Side-chain edits in a minibinder against a Rhizobium response regulator

The binder covers a surface of a Rhizobium response regulator where exposed hydrophobic side chains and a proline-containing loop lie among acidic residues. It is a helical minibinder of 83 residues and meets this surface with its second and third helices. The structures are computed, and every effect on binding is a judgement drawn from a predicted interface, not a measurement.

Target sequence: MSGTFEARAGGETKVLVVEDEFFIADELRRKLTAAGLLVLGPVSSNEGALDLLEQQRPAIAVLDIHIGGTRVNPVAAKLRQLNVPFVLATASPPHEIASDPVLAGAVILEKPTDLDRLIEIVRRVIK

Starting binder: QEEEIAALEEIEEAIEEIEEIIESGDRAEKEEKYEKAKEIFQRLYNRYKRLKEKSKDPELMRRIADRMRRFYRLFYELQDAVQ

Predicted complex (target, then binder):
Amino acid sequence: MSGTFEARAGGETKVLVVEDEFFIADELRRKLTAAGLLVLGPVSSNEGALDLLEQQRPAIAVLDIHIGGTRVNPVAAKLRQLNVPFVLATASPPHEIASDPVLAGAVILEKPTDLDRLIEIVRRVIK
Amino acid sequence: QEEEIAALEEIEEAIEEIEEIIESGDRAEKEEKYEKAKEIFQRLYNRYKRLKEKSKDPELMRRIADRMRRFYRLFYELQDAVQ
Repeated sequence: MSGTFEARAGGETKVLVVEDEFFIADELRRKLTAAGLLVLGPVSSNEGALDLLEQQRPAIAVLDIHIGGTRVNPVAAKLRQLNVPFVLATASPPHEIASDPVLAGAVILEKPTDLDRLIEIVRRVIK
Repeated sequence: QEEEIAALEEIEEAIEEIEEIIESGDRAEKEEKYEKAKEIFQRLYNRYKRLKEKSKDPELMRRIADRMRRFYRLFYELQDAVQ
């Protein structure tokens, strides 16, 4: 059976983290690393995330919707182009996400993110 | 300046409440506070983000960010205590 995610078949599972608040990014990195995942980033900008995506392909991404006064849409669009799933970690969701064609349908976790729940979702998605 | 000071005071109050329950609460009390802390964080974080965009007091904003960092850390200490 061809693997749905080649990164999983080839070694450690890579998770891209895009988050502009350092204290939030640090907790995400620590928890994901403790779960045995390799964190790409964290990066705090669309440009940084896109640069990483040119070099490496993550199995999944964790995205804040608002980064540095702009939205994460360029990264989310690139991830969809690459067929890489993502989870949205957001402080205030609701209708804005559902009406955004790039972000619609993504799994949403409210901030402060339940990190155990995040790990469960990451593991389920990359299986 | 009054908005920043008020935010700082509210964050400090939230920190003190979580510290108290971590130290002396039983499991049921910690679980209840954990759920309330989630709502409190969402409100305070949204306020903090708005202040970051409009505040002209970088020293108070640094203190607010520092307190948000402490609150966030305590939130996960509380989560660990209930899980």

Edits always refer to the binder, and each variant is built on and compared with the running best, initially the starting design.

1. The first variant is F41L/Y45F/R73T/F75L. F41 lies against target K111 and P112, Y45 against target E21, I24 and A91, and F75 against target P112, while R73 pairs with target E27. The predicted loss is large, and the model cannot place the binder reliably. Shrinking both phenylalanines may loosen the fit around the proline, but no single edit can be blamed.

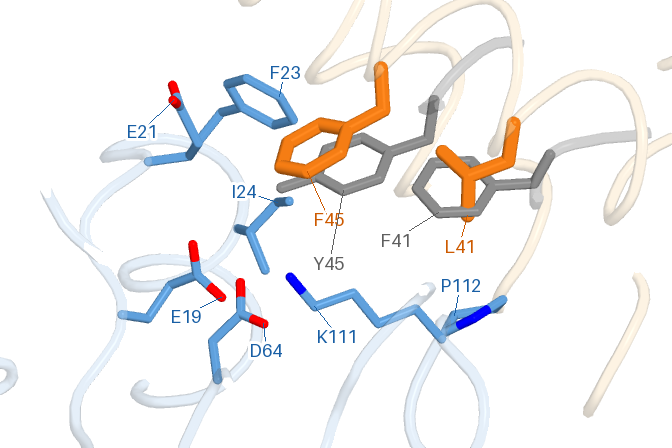
Y45F and F41L near target E21, I24, K111 and P112, with old side chains gray, new ones orange and target residues blue. These views use one predicted model apiece and draw its polar contacts as dashes; some don't hold up in repeat predictions, and the text doesn't count them.

2. K52A/Y72D/F75W/Q79D alters K52, which pairs with target E21; Y72, which rests on target F23, I24, E27 and P112; F75, beside target P112; and Q79, which grazes target D114 and L115. This variant scores far below the start, with no dependable binding geometry. Adding carboxylates and removing a lysine probably suits an acidic surface poorly.

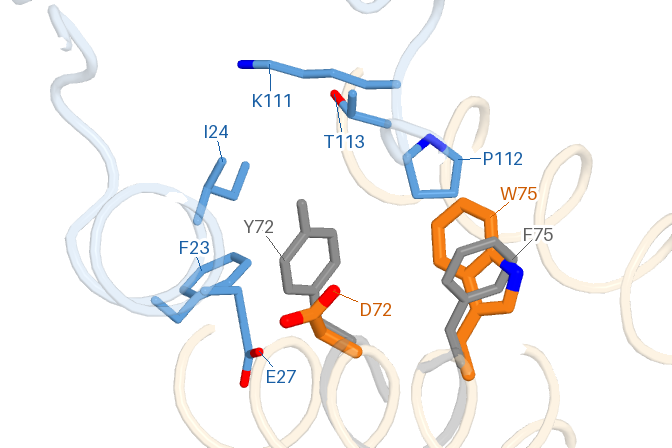
Y72D and F75W, laid onto the earlier pose, near target F23, I24, E27 and P112.

3. F41W enlarges the helix 2 ring that meets target K111 and P112. Predicted binding is essentially unchanged, and the edit is not kept. Tryptophan touches the same residues, suggesting room for a larger ring but little benefit from it here.

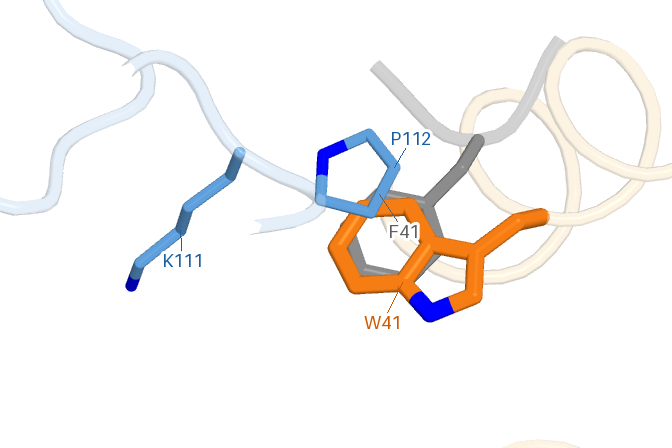
F41W beside target K111 and P112.

4. K49R replaces a helix 2 lysine that forms salt bridges with target D20 and E21. The result is a predicted gain, and the variant becomes the running best. Arginine keeps those partners, while binder Y45 and Y48 now reach target F23. Its broad guanidinium group may bridge the neighbouring carboxylates better and settle the helix.

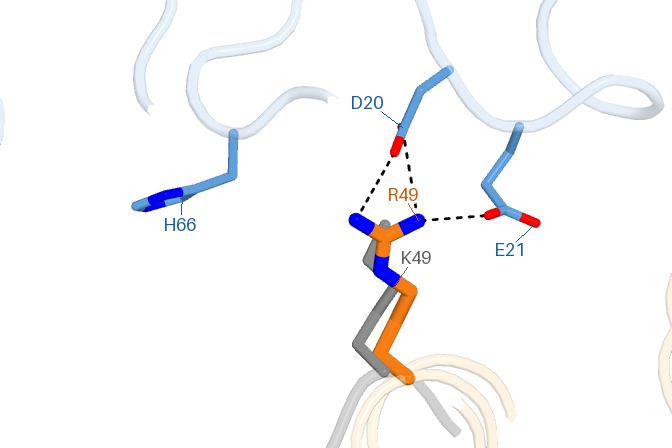
K49R with target D20, E21 and H66.

5. M68Y changes the helix 3 methionine lying on target F23. The predicted effect is negative. Tyrosine still meets F23, but binder Y45 loses its contact there, so a rigid ring may fit this spot less well than a flexible chain.

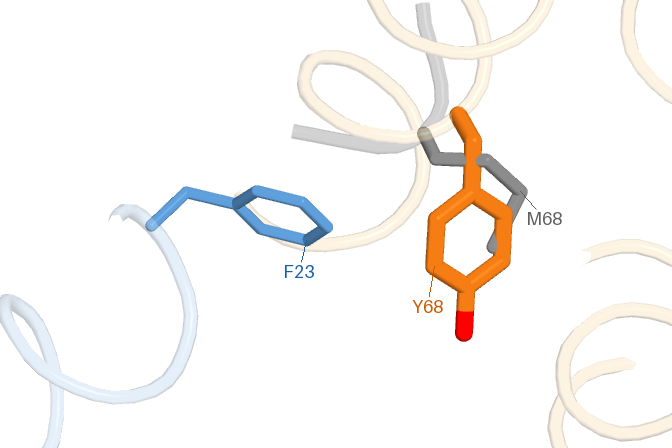
M68Y beside target F23.

6. Next comes F41Y/K52P/Y76W/Q79A. F41 meets target K111 and P112, K52 pairs with target E21, and Q79 brushes target D114. Y76 leans on target E27 and L115 and hydrogen-bonds to the target's T113 backbone. Predicted binding is much weaker, and no credible complex emerges. Proline, which removes a charge and tends to break helices, is a plausible but unisolated cause.

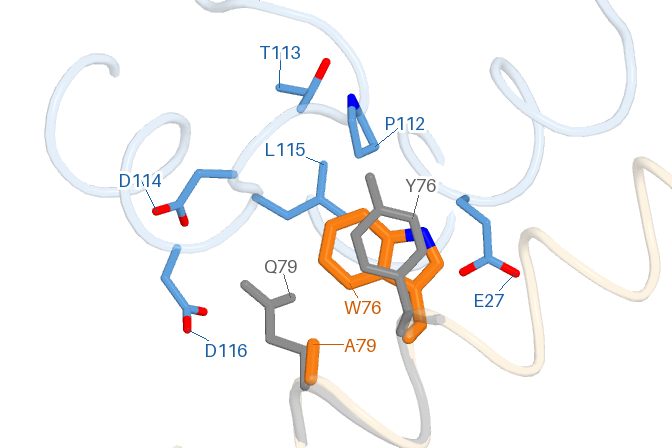
Y76W and Q79A, laid onto the earlier pose, near target E27, T113, D114 and L115.

7. In K52R/R69F, the old lysine pairs with target E21 and the old arginine lies along target F22 and F23. The variant scores below the running best. R52 adds a salt bridge to target D20, but F69 retains only F23, and binder Y48 loses that ring. Disturbed packing may outweigh the added charge pair.

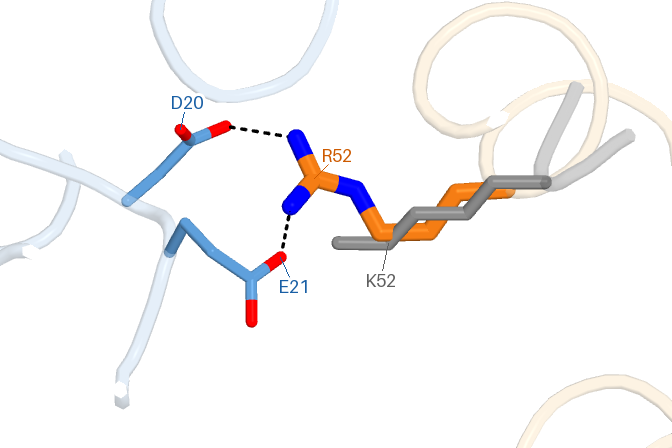
K52R with target D20 and E21.

8. E39R/F41W/N46L/R69G involves E39, which has no stable partner; F41, on target K111 and P112; N46, which skims target A91; and R69, on target F22 and F23. Predicted binding is stronger, and all four edits are carried forward. W41 extends to target I24, L46 covers target A91 and S92, and binder K38 and Q42 engage target E110. R39 makes no lasting contact and G69 hardly any. Wider hydrophobic coverage may help, although the credit cannot be divided.

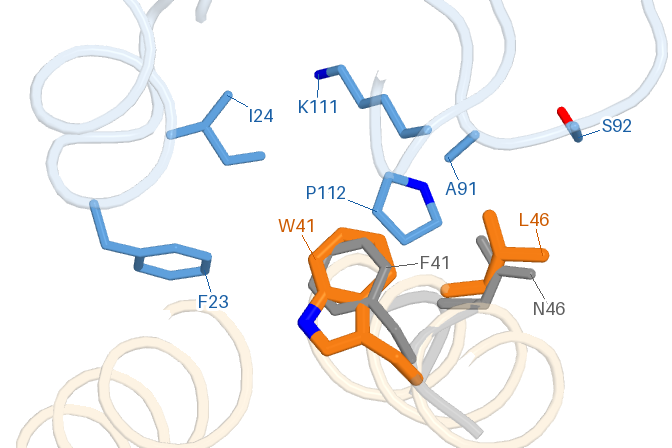
F41W and N46L near target I24, A91, S92, K111 and P112.

9. L46A/Y48R/R73Q/Y76K changes L46, on target A91 and S92; Y48, on target E21 and F23; R73, now paired with target D26; and Y76, on target E27, T113 and L115. A large predicted loss follows. R48 and K76 form salt bridges with E21 and E27, but give up F23 and L115, while A46 and Q73 disengage. The new charge pairs apparently cannot replace the lost interactions.

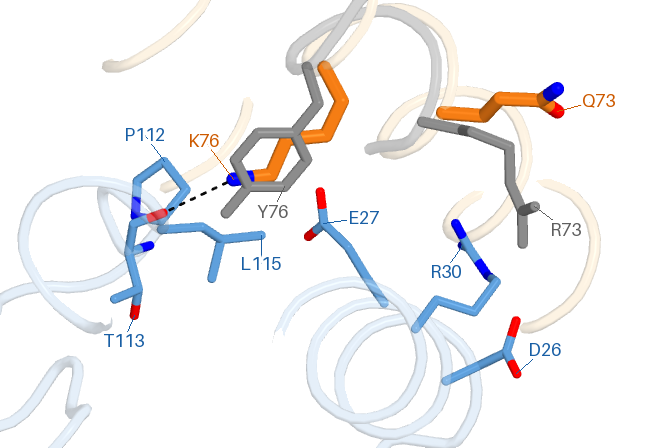
Y76K and R73Q near target D26, E27, R30 and L115.

10. Q42S/Y72Q shortens Q42, which hydrogen-bonds to target E110 and the K111 backbone, and removes the Y72 ring from target F23, I24, E27 and P112. The variant scores level with the running best and is set aside. S42 makes only glancing contact, while Q72 lies on F23 and hydrogen-bonds to its backbone. That bond may partly compensate, and neither original residue appears indispensable.

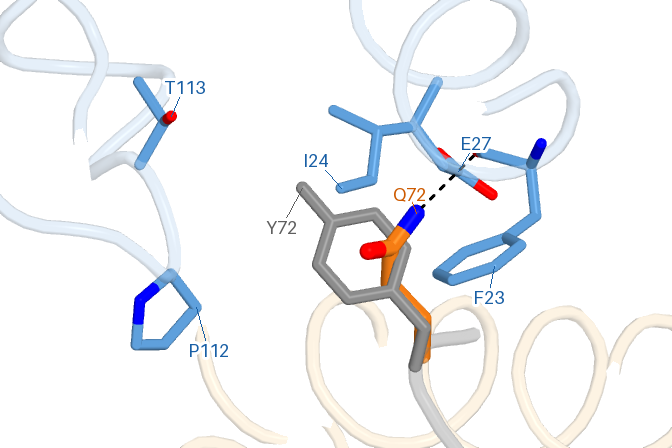
Y72Q near target F23, I24, E27 and P112.

11. K38R/Y45L alters K38, which pairs with target E110 and touches P112, and Y45, which spans target F23, I24 and A91. The predicted effect is strongly negative. R38 preserves the lysine's contacts, whereas L45 reaches only target I24 and K111. The missing aromatic ring is therefore the likelier cause.

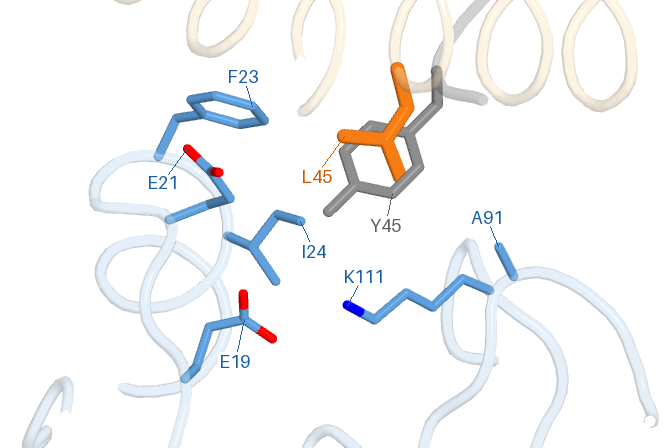
Y45L near target F23, I24, A91 and K111.

12. A7L/W41F combines a helix 1 position away from the interface with reversal of the tryptophan on target I24, K111 and P112. The predicted effect is neutral, so the running best stands. L7 remains out of contact and F41 meets target F23 and P112. Either ring seems adequate, which argues against tryptophan alone explaining variant 8.

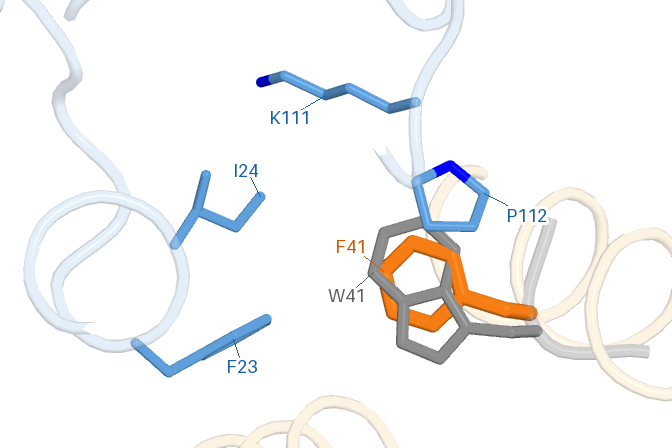
W41F near target F23, I24, K111 and P112.

13. Q83N shortens the binder's last residue, which only just reaches target D116. Predicted binding holds steady, and the edit is dropped. Asparagine is equally peripheral, as might be expected of a similar amide at a chain end.

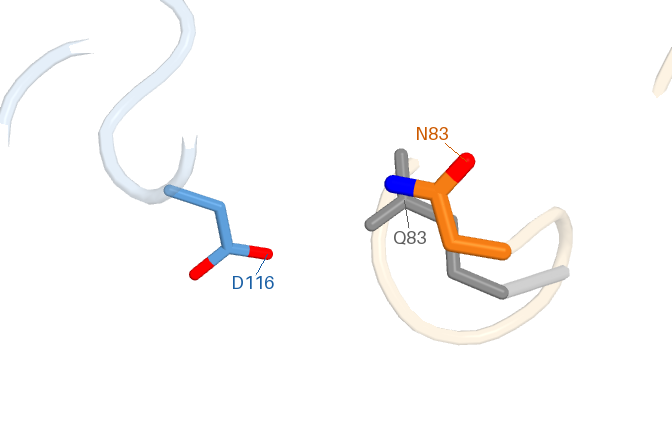
Q83N beside target D116.

14. R49L/Y76S replaces the arginine bridging target D20 and E21 and the tyrosine on target E27, T113 and L115. This gives a predicted loss. L49 has no steady partner, and S76 hydrogen-bonds to E27 but no longer reaches L115. Either the lost salt bridges or the reduced packing could be responsible.

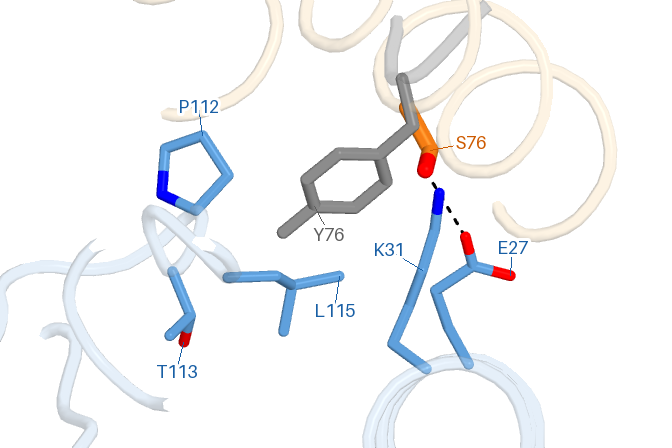
Y76S near target E27, T113 and L115.

15. E9R/Y76L reverses a charge on helix 1, outside the interface, and exchanges the same tyrosine on target E27, T113 and L115. It scores above the running best and takes its place. L76 gives up the T113 hydrogen bond but keeps E27 and L115. Binder R73 now packs against target E27, and Q79 against target D114, with a hydrogen bond to the L115 backbone. Compact leucine may let helix 3 sit closer, though R9 could also help through overall charge.

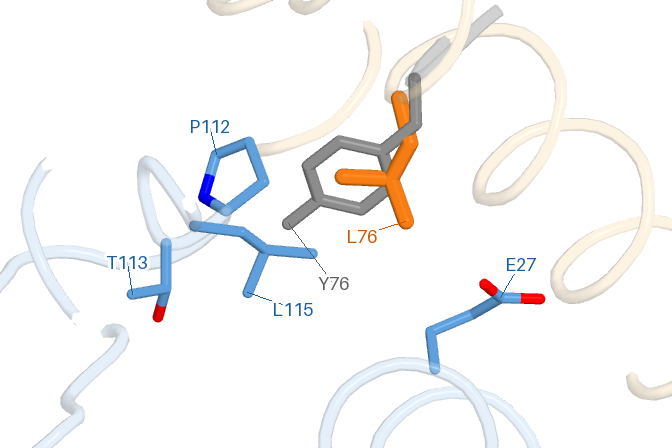
Y76L near target E27, T113 and L115.

16. R49K/G69A/Q79M/Q83R changes R49, paired with target D20 and E21; G69, at the edge of target F23; Q79, on target D114 and L115; and Q83, now against target D116. There is no clear predicted change, and the edits are not retained. K49 keeps the salt bridges, A69 meets F23, M79 covers target T113 and D114, and R83 pairs with D114. Binder K38 and Q42 leave target P112, so gains and losses may cancel.

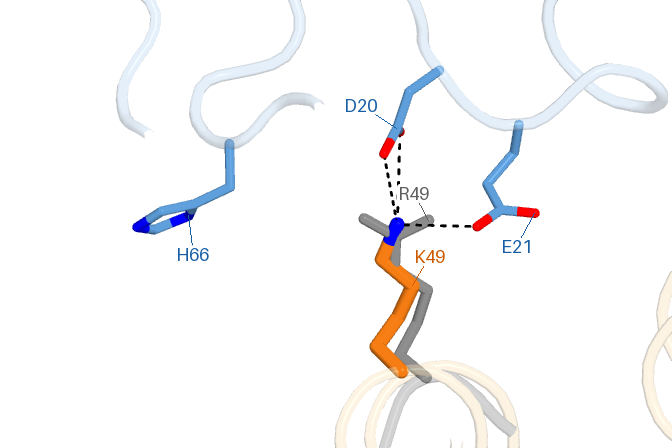
R49K with target D20, E21 and H66.

17. Q83K puts a positive charge on the terminal residue touching target D116. The variant scores about the same as the running best, which stays. Lysine pairs with target D114 and D116, while binder Q79 loses its backbone hydrogen bond. Salt bridges at an exposed terminus probably contribute little.

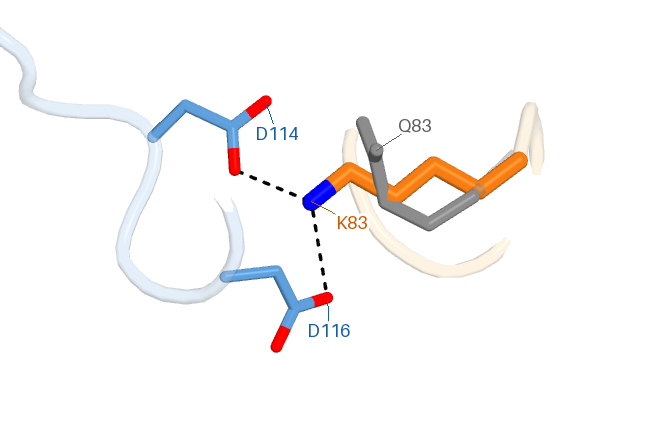
Q83K with target D114 and D116.

18. I21M/Q79M changes a helix 1 residue with no target partner and the glutamine that lies on target D114 and hydrogen-bonds to the L115 backbone. Predicted binding is weaker. M21 stays away from the target, M79 keeps only D114, and binder Y45 loses target F23. Variants 16 and 17 lack that hydrogen bond without penalty, so the contacts leave this loss unexplained.

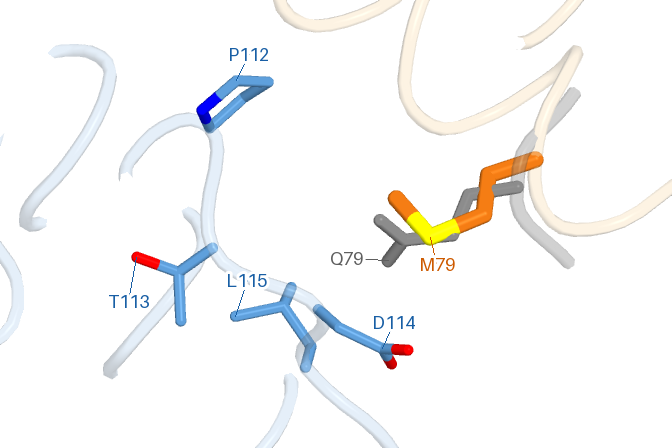
Q79M near target T113, D114 and L115.

The best design overall is variant 15, which carries E9R/E39R/F41W/N46L/K49R/R69G/Y76L. It scores far above the start, and its interface is predicted with confidence.

Final binder: QEEEIAALREIEEAIEEIEEIIESGDRAEKEEKYEKAKRIWQRLYLRYRRLKEKSKDPELMRRIADRMGRFYRLFLELQDAVQ

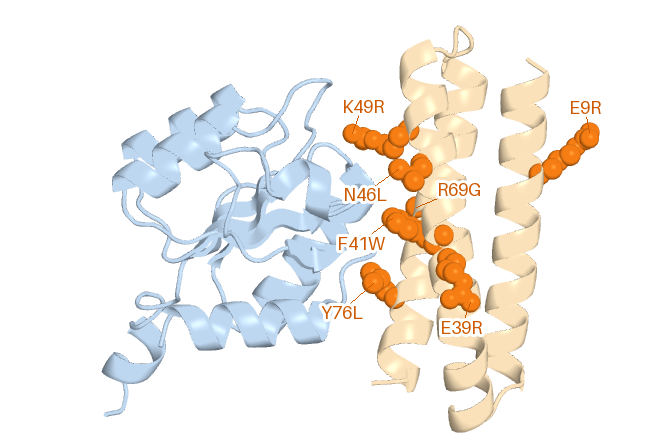
The final complex, with the target pale blue, the binder pale orange and side chains that differ from the start as orange spheres.

The predictions favor a binder that covers target F23, I24 and P112 with hydrophobic side chains and meets the surrounding acids with basic ones. On binder helix 2, this means tyrosine at 45 and 48, phenylalanine or tryptophan at 41, and a positive residue at 49 facing target D20 and E21, with arginine ahead in the only isolated comparison. Binder K38 and K52 supply further salt bridges, and leucine at 46 may help.

On helix 3, the favored residues are methionine at 68 against target F23 and leucine at 76 against target L115. F75 stays on target P112, although it is never edited alone. Binder positions 42, 72 and 83 tolerate some polar replacements. The predictions discourage losing the ring at 45, placing tyrosine at 68, adding acids or a helical proline to the binding face, and trading hydrophobic packing for extra salt bridges, though most of these cautions rest on combined edits.